Designing a minibinder against a DUF488 family protein

A histidine at the end of a helix, just where the chain turns into a glycine-proline loop, is the most distinctive residue of our site. Its ring can both pack against other side chains and form hydrogen bonds. It belongs to our target, a DUF488 family protein from Cryosericum.

Target sequence: MPKPIQAKRVYEEYSPDDGTRVLVERLWPRGFTRERLHADSWLREIAPTAELRTWYAHDVAKWPEFVTRYTAQFDTQPDLVESLLQIARHGPLTLLYAAKDTEHNSALVLLNYLKGQLKAR

Starting minibinder, 71 residues: MKEVIKEIKKLIKEYKKEVKKLEAEAKKKLKEVKKKSERAVQAFLLAYTLVLFEIYRKYLRKVKKVIKAAQ

Co-folded model of the target and the binder:
Amino acid sequence: MPKPIQAKRVYEEYSPDDGTRVLVERLWPRGFTRERLHADSWLREIAPTAELRTWYAHDVAKWPEFVTRYTAQFDTQPDLVESLLQIARHGPLTLLYAAKDTEHNSALVLLNYLKGQLKAR
Amino acid sequence: MKEVIKEIKKLIKEYKKEVKKLEAEAKKKLKEVKKKSERAVQAFLLAYTLVLFEIYRKYLRKVKKVIKAAQ
Repeated sequence: MPKPIQAKRVYEEYSPDDGTRVLVERLWPRGFTRERLHADSWLREIAPTAELRTWYAHDVAKWPEFVTRYTAQFDTQPDLVESLLQIARHGPLTLLYAAKDTEHNSALVLLNYLKGQLKAR
Repeated sequence: MKEVIKEIKKLIKEYKKEVKKLEAEAKKKLKEVKKKSERAVQAFLLAYTLVLFEIYRKYLRKVKKVIKAAQ
């Protein structure tokens, strides 16, 4: 099996095939204990900055610019990105998020960025 | 019974080999990461720990599958 990398909402069912599960939200999801979330790590620093989140304000028309700005944030965090790539090279990686919009959210931006980095390397 | 034990011993050997390979890679990379910052070291060590857990989980599942198939 290829080593999958995916994003899952925290409300989706846990699977042992998820591999390493990393929460990529700035805030802990309401109503979740550590046991129920099954997150191996909480990497809140990779989430969009407060400034970027406030500017975006869930405005889908801003999505292309959001992708550009959030991707630029990763350039300032090479060690965090490399940590996630190291995990993904050795097994499945699942990015956990709580956002309602499953098509336009920060976890998908990070997911696509990591997939691109794995292909280039 | 002898076949089950033989297969489990093979899996343990493969697990040890994979861990040893990871440790060698980690030693080399840690030398470079230490030159950067404390934050980089912390991020690296956490990632290394998580990879060790995934290797362990992978082989534990394989061992359980072998035992279950023998029942």

Every structure and binding effect here is computed, and none is measured. Each step mutates the best design so far, which we call the parent.

1. Should we expect E54M/R57S to leave binding intact, or change it? Change it, for the worse, the prediction says. Two charged residues on the binder's second helix give way to methionine and serine. Neither the starting design nor this variant can be placed reliably on the target, so contacts cannot explain the decline. The starting design remains the parent.

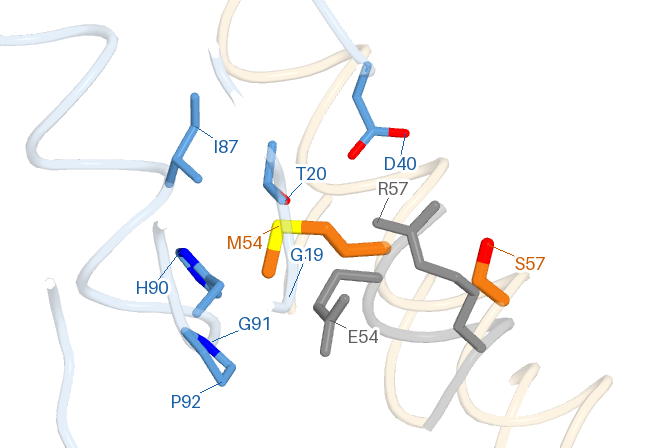
E54M/R57S with target Gly19, Asp40 and His90, showing old side chains in gray, new ones in orange and target residues in blue. The close-ups each come from a single predicted structure, whose polar contacts are dashed; the description keeps to bonds found in a majority of the models.

2. If we introduce L50F, should the binder improve? No, expect a decline. An aromatic ring replaces a branched side chain on the binder's second helix. The extra bulk may be unwelcome, but with the docking still uncertain, that is only a guess.

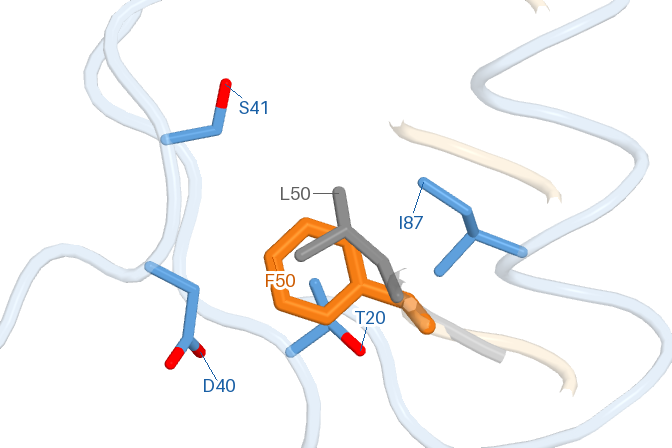
L50F with target Thr20, Asp40, Ser41 and Ile87.

3. True or false: L50K strengthens binding. False; predicted binding gets weaker, again without a dependable placement. Since both a ring and a flexible, charged chain do worse, binder position 50 may prefer a medium-sized nonpolar residue. We keep Leu50.

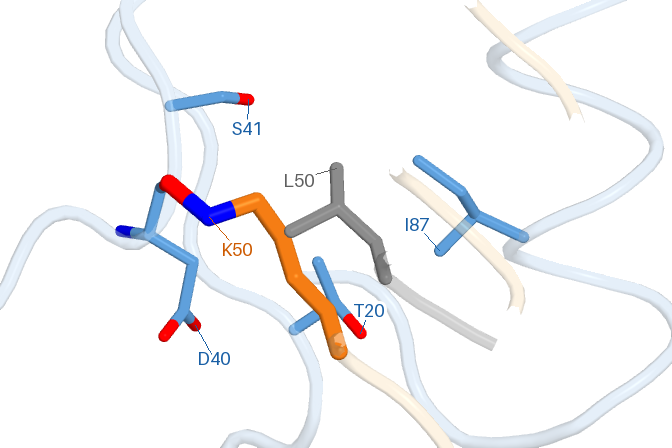
L50K with target Thr20, Asp40, Ser41 and Ile87.

4. Does E54R leave binding intact, or change it? It leaves predicted binding about the same. The arginine does have modelled contacts, lying against target Gly19 and Pro92 and hydrogen bonding to the backbone of target His90. They bring no clear advantage, so the parent stays.

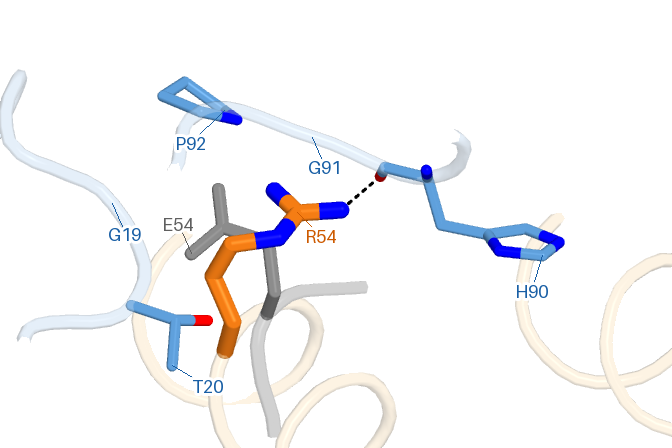
E54R with target Gly19, His90 and Pro92.

5. Should we expect I55Y to improve the binder? Yes, a large improvement is predicted. With isoleucine at this second-helix position the binder has no settled placement, whereas the new Tyr55 rests against target His90. A broad aromatic ring is a natural partner for histidine, and the pairing plausibly helps fix the helix in place. This variant becomes the parent.

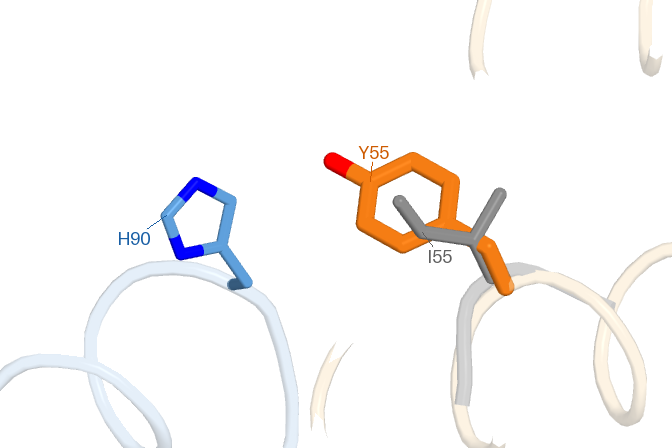
I55Y with target His90.

6. True or false: A40V/R61K strengthens binding. False; predicted binding is far weaker. In the parent, binder Ala40 sits against target Asp79, and binder Arg61 hydrogen bonds to the backbone of target Pro16. The variant no longer docks reliably. Valine may crowd one end of the interface, or lysine may be a poor stand-in at the other, but this step cannot separate the two.

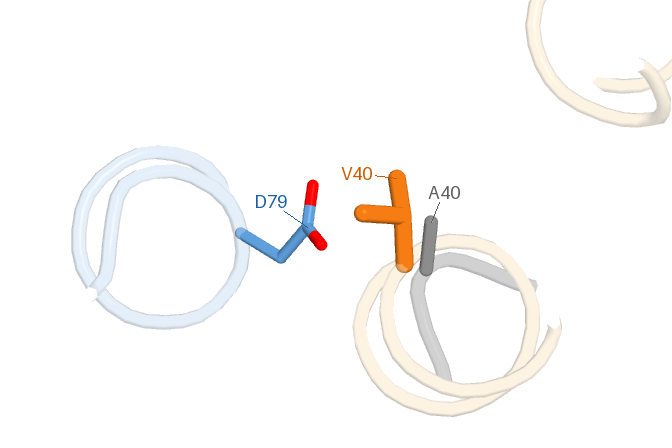
A40V, overlaid on the parent's pose, with target Asp79.

7. Will E54R/Y55K leave binding intact, or change it? Change it, much for the worse, in the prediction. Binder Glu54 only grazes the target around Gly19 and Pro92, while binder Tyr55 leans on target His90. With both replaced, the placement becomes uncertain. Because E54R alone is neutral in the starting design, losing the tyrosine ring is the likelier cause.

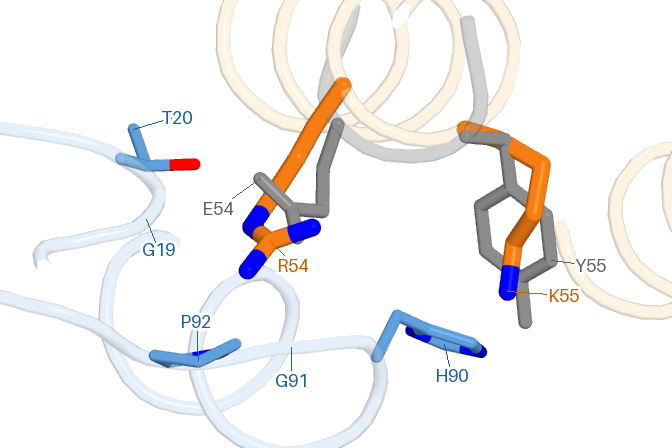
E54R/Y55K with target Gly19, His90 and Pro92.

8. If we introduce L22V, should the binder improve? No, expect no meaningful change. Leu22, on the binder's first helix, just brushes target His90, and the shorter valine does likewise. So light a contact seems to tolerate either side chain. The parent keeps leucine.

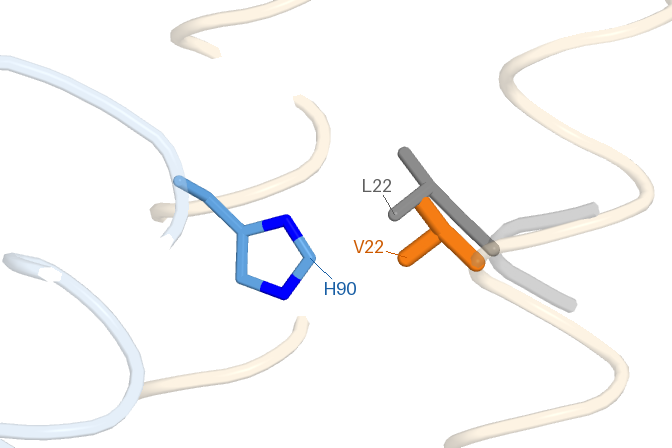
L22V with target His90.

9. True or false: A40L strengthens binding. False; we expect it to be much weaker. Binder Ala40 fits against target Asp79, and with leucine there the binder has no reliable placement. This time the mutation stands alone, which suggests that the helices approach too closely for a larger side chain. That reading also fits the valine in step 6.

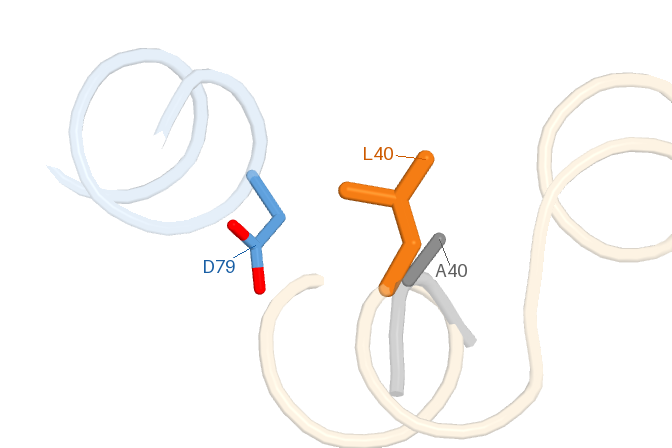
A40L with target Asp79.

10. Should we expect F44L to leave binding intact, or change it? Change it, for the better, the prediction says. Binder Phe44 presses on target Gln86, which leucine hardly reaches, and binder Ala47 and Val51 also lose their packing against that glutamine. In exchange, binder Tyr48 hydrogen bonds to it, binder Glu25 hydrogen bonds to target His90, and binder Glu54 settles against target Gly19. Removing the ring may let both binder helices seat more favorably. We carry Leu44 forward.

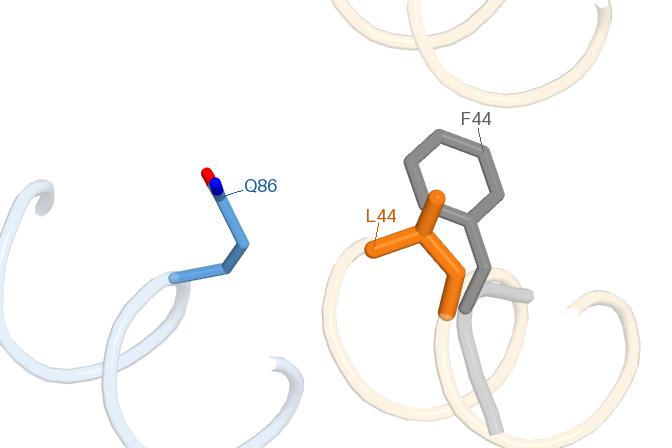
F44L with target Gln86.

11. Would K17A improve the binder? No, the predicted result is about the same. Neither lysine nor alanine at this first-helix position keeps contact with the target. Binder Arg61 loses its hydrogen bond to the backbone of target Pro16, apparently at little cost. The parent is unchanged.

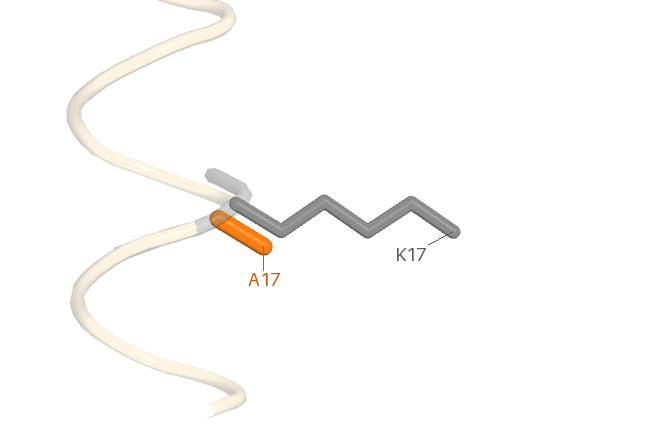
K17A, with no target residue near enough to draw.

12. True or false: Y48F strengthens binding. False; predicted binding is essentially unchanged. Removing the hydroxyl of binder Tyr48 ends its hydrogen bond to target Gln86, but the ring packs against that residue, which may compensate. Binder Arg61 again loses its bond to the target backbone. Tyr48 stays.

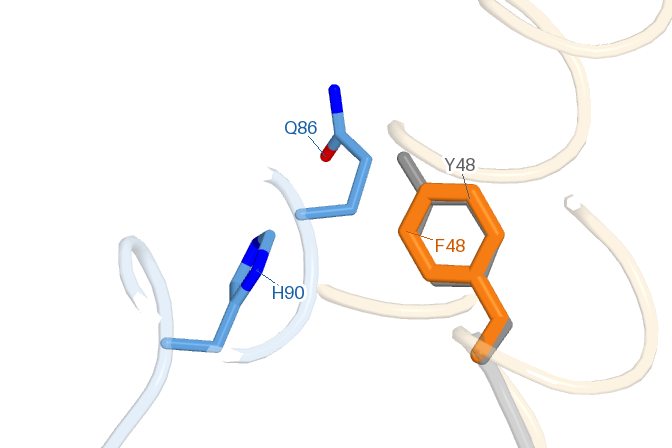
Y48F with target Gln86 and His90.

13. Does A47H leave binding intact, or change it? It changes it, with a steep predicted decline. Binder Ala47, midway along the second helix, nestles against target Ser83 and Ile87. With histidine, no dependable docking emerges. A space that suits a methyl group probably cannot take a polar ring, so we keep alanine.

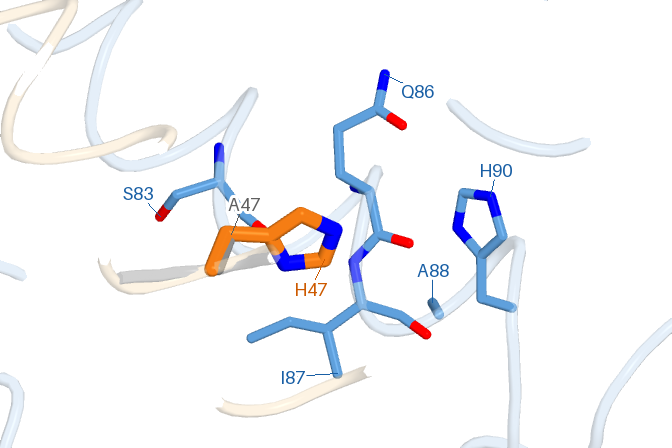
A47H, overlaid on the parent's pose, with target Ser83, Gln86, Ile87 and His90.

14. If we introduce A47I/V51I, should the binder improve? No, expect a large decline. Binder Ile47 still meets target Ser83 and Ile87, and binder Ile51 adds target Gln86 to the valine's partners, Ile87 and His90. Elsewhere, though, binder Ala43 leaves target Asp79, binder Leu50 leaves target Thr20, and binder Tyr48 loses its hydrogen bond to target Gln86. Together, the larger side chains may prop the surfaces apart.

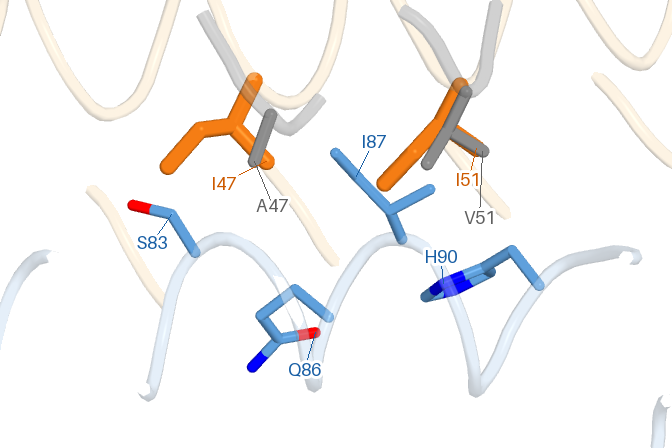
A47I/V51I with target Ser83, Gln86, Ile87 and His90.

15. True or false: L52K/E54Y strengthens binding. True, predicted binding improves. Binder position 52 has no lasting target contact before or after. Binder Glu54 lies against target Gly19, while tyrosine there also covers target Gly91 and Pro92. Glycine backbone and a proline ring offer a good surface for an aromatic side chain, and lysine may suit a position away from the interface. We cannot credit either mutation alone, and both enter the parent.

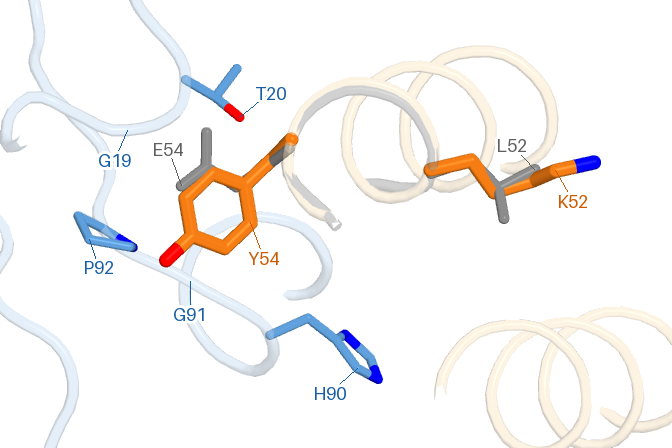
L52K/E54Y with target Gly19, Gly91 and Pro92.

16. Should we expect R39M to leave binding intact, or change it? Expect a change, and much for the worse. Binder Arg39 only skims target Asp79, as does methionine, and binder Leu50 even gains contact with target Ile87. The contacts do not explain this result. Losing a positive charge near the aspartate is one possible cause, and we retain arginine.

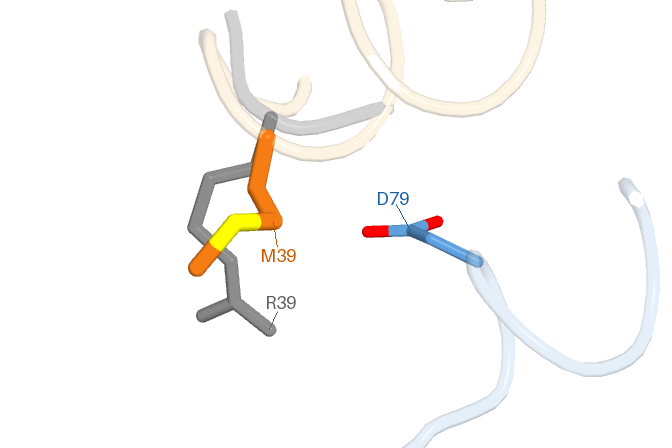
R39M with target Asp79.

17. Would the binder improve with E14L? No, expect no meaningful change. Neither glutamate nor leucine at this first-helix position engages the target steadily, so the added nonpolar surface presumably has nothing there to cover. The parent stands.

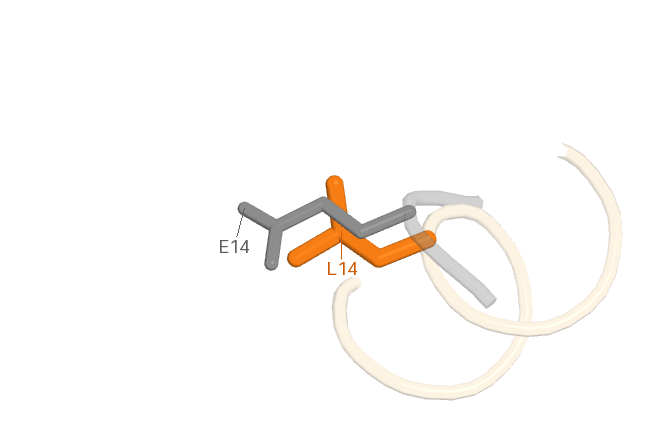
E14L, with no target residue near enough to draw.

18. True or false: A47Y/R61F strengthens binding. False; predicted binding is far weaker. Binder Tyr47 keeps the alanine's contact with target Ser83 but trades Ile87 for Gln86 and His90, hydrogen bonding to the histidine. Binder Arg61 rests on target Pro16 and forms a salt bridge with target Asp17, and phenylalanine does neither. New contacts join binder Lys29, Ala43 and Leu46 to target Gln86, Ser83 and Leu43, respectively, while binder Leu22 leaves target His90 and binder Tyr48 loses its bond to target Gln86. The binder seems to shift, and either mutation could be responsible for the decline.

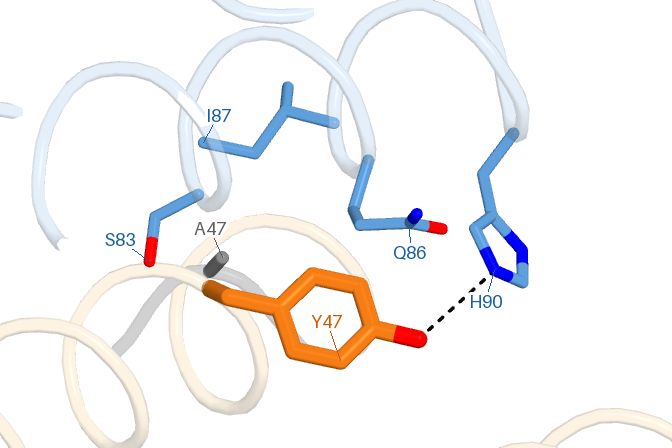
A47Y with target Ser83, Gln86, Ile87 and His90.

The best design is therefore the one from step 15, carrying F44L/L52K/E54Y/I55Y. It is predicted to bind far better than the start, with a confidently modelled interface.

Final sequence: MKEVIKEIKKLIKEYKKEVKKLEAEAKKKLKEVKKKSERAVQALLLAYTLVKFYYYRKYLRKVKKVIKAAQ

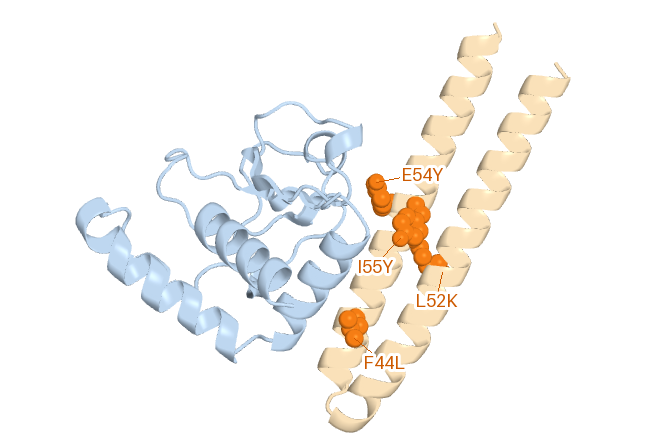
The whole final complex, with the target pale blue, the binder pale orange and side chains that differ from the start as orange spheres.

So what does this target want from a binder? The predictions favor a helix laid along the target's stretch from Asp79 to His90, with an aromatic residue at binder position 55, where tyrosine gives the largest gain. From the binder's first helix, Leu22 and Glu25 offer target His90 packing and a hydrogen bond. Tyrosine at binder position 54 appears to suit the glycine and proline loops, though its benefit is seen only alongside Lys52, and either tyrosine or phenylalanine at binder position 48 serves against target Gln86.

Where the helices meet, the predictions favor modest side chains on the binder: alanine at 40 and 47, leucine at 44 and 50, and probably valine at 51. Around the edges they favor arginine, with binder Arg57 and Arg61 pairing with target Asp40 and Asp17, and binder Arg39 worth keeping for less certain reasons. They warn against enlarging those two alanines, giving up the ring at 55 or stripping away the arginines, even when the replacement makes new contacts.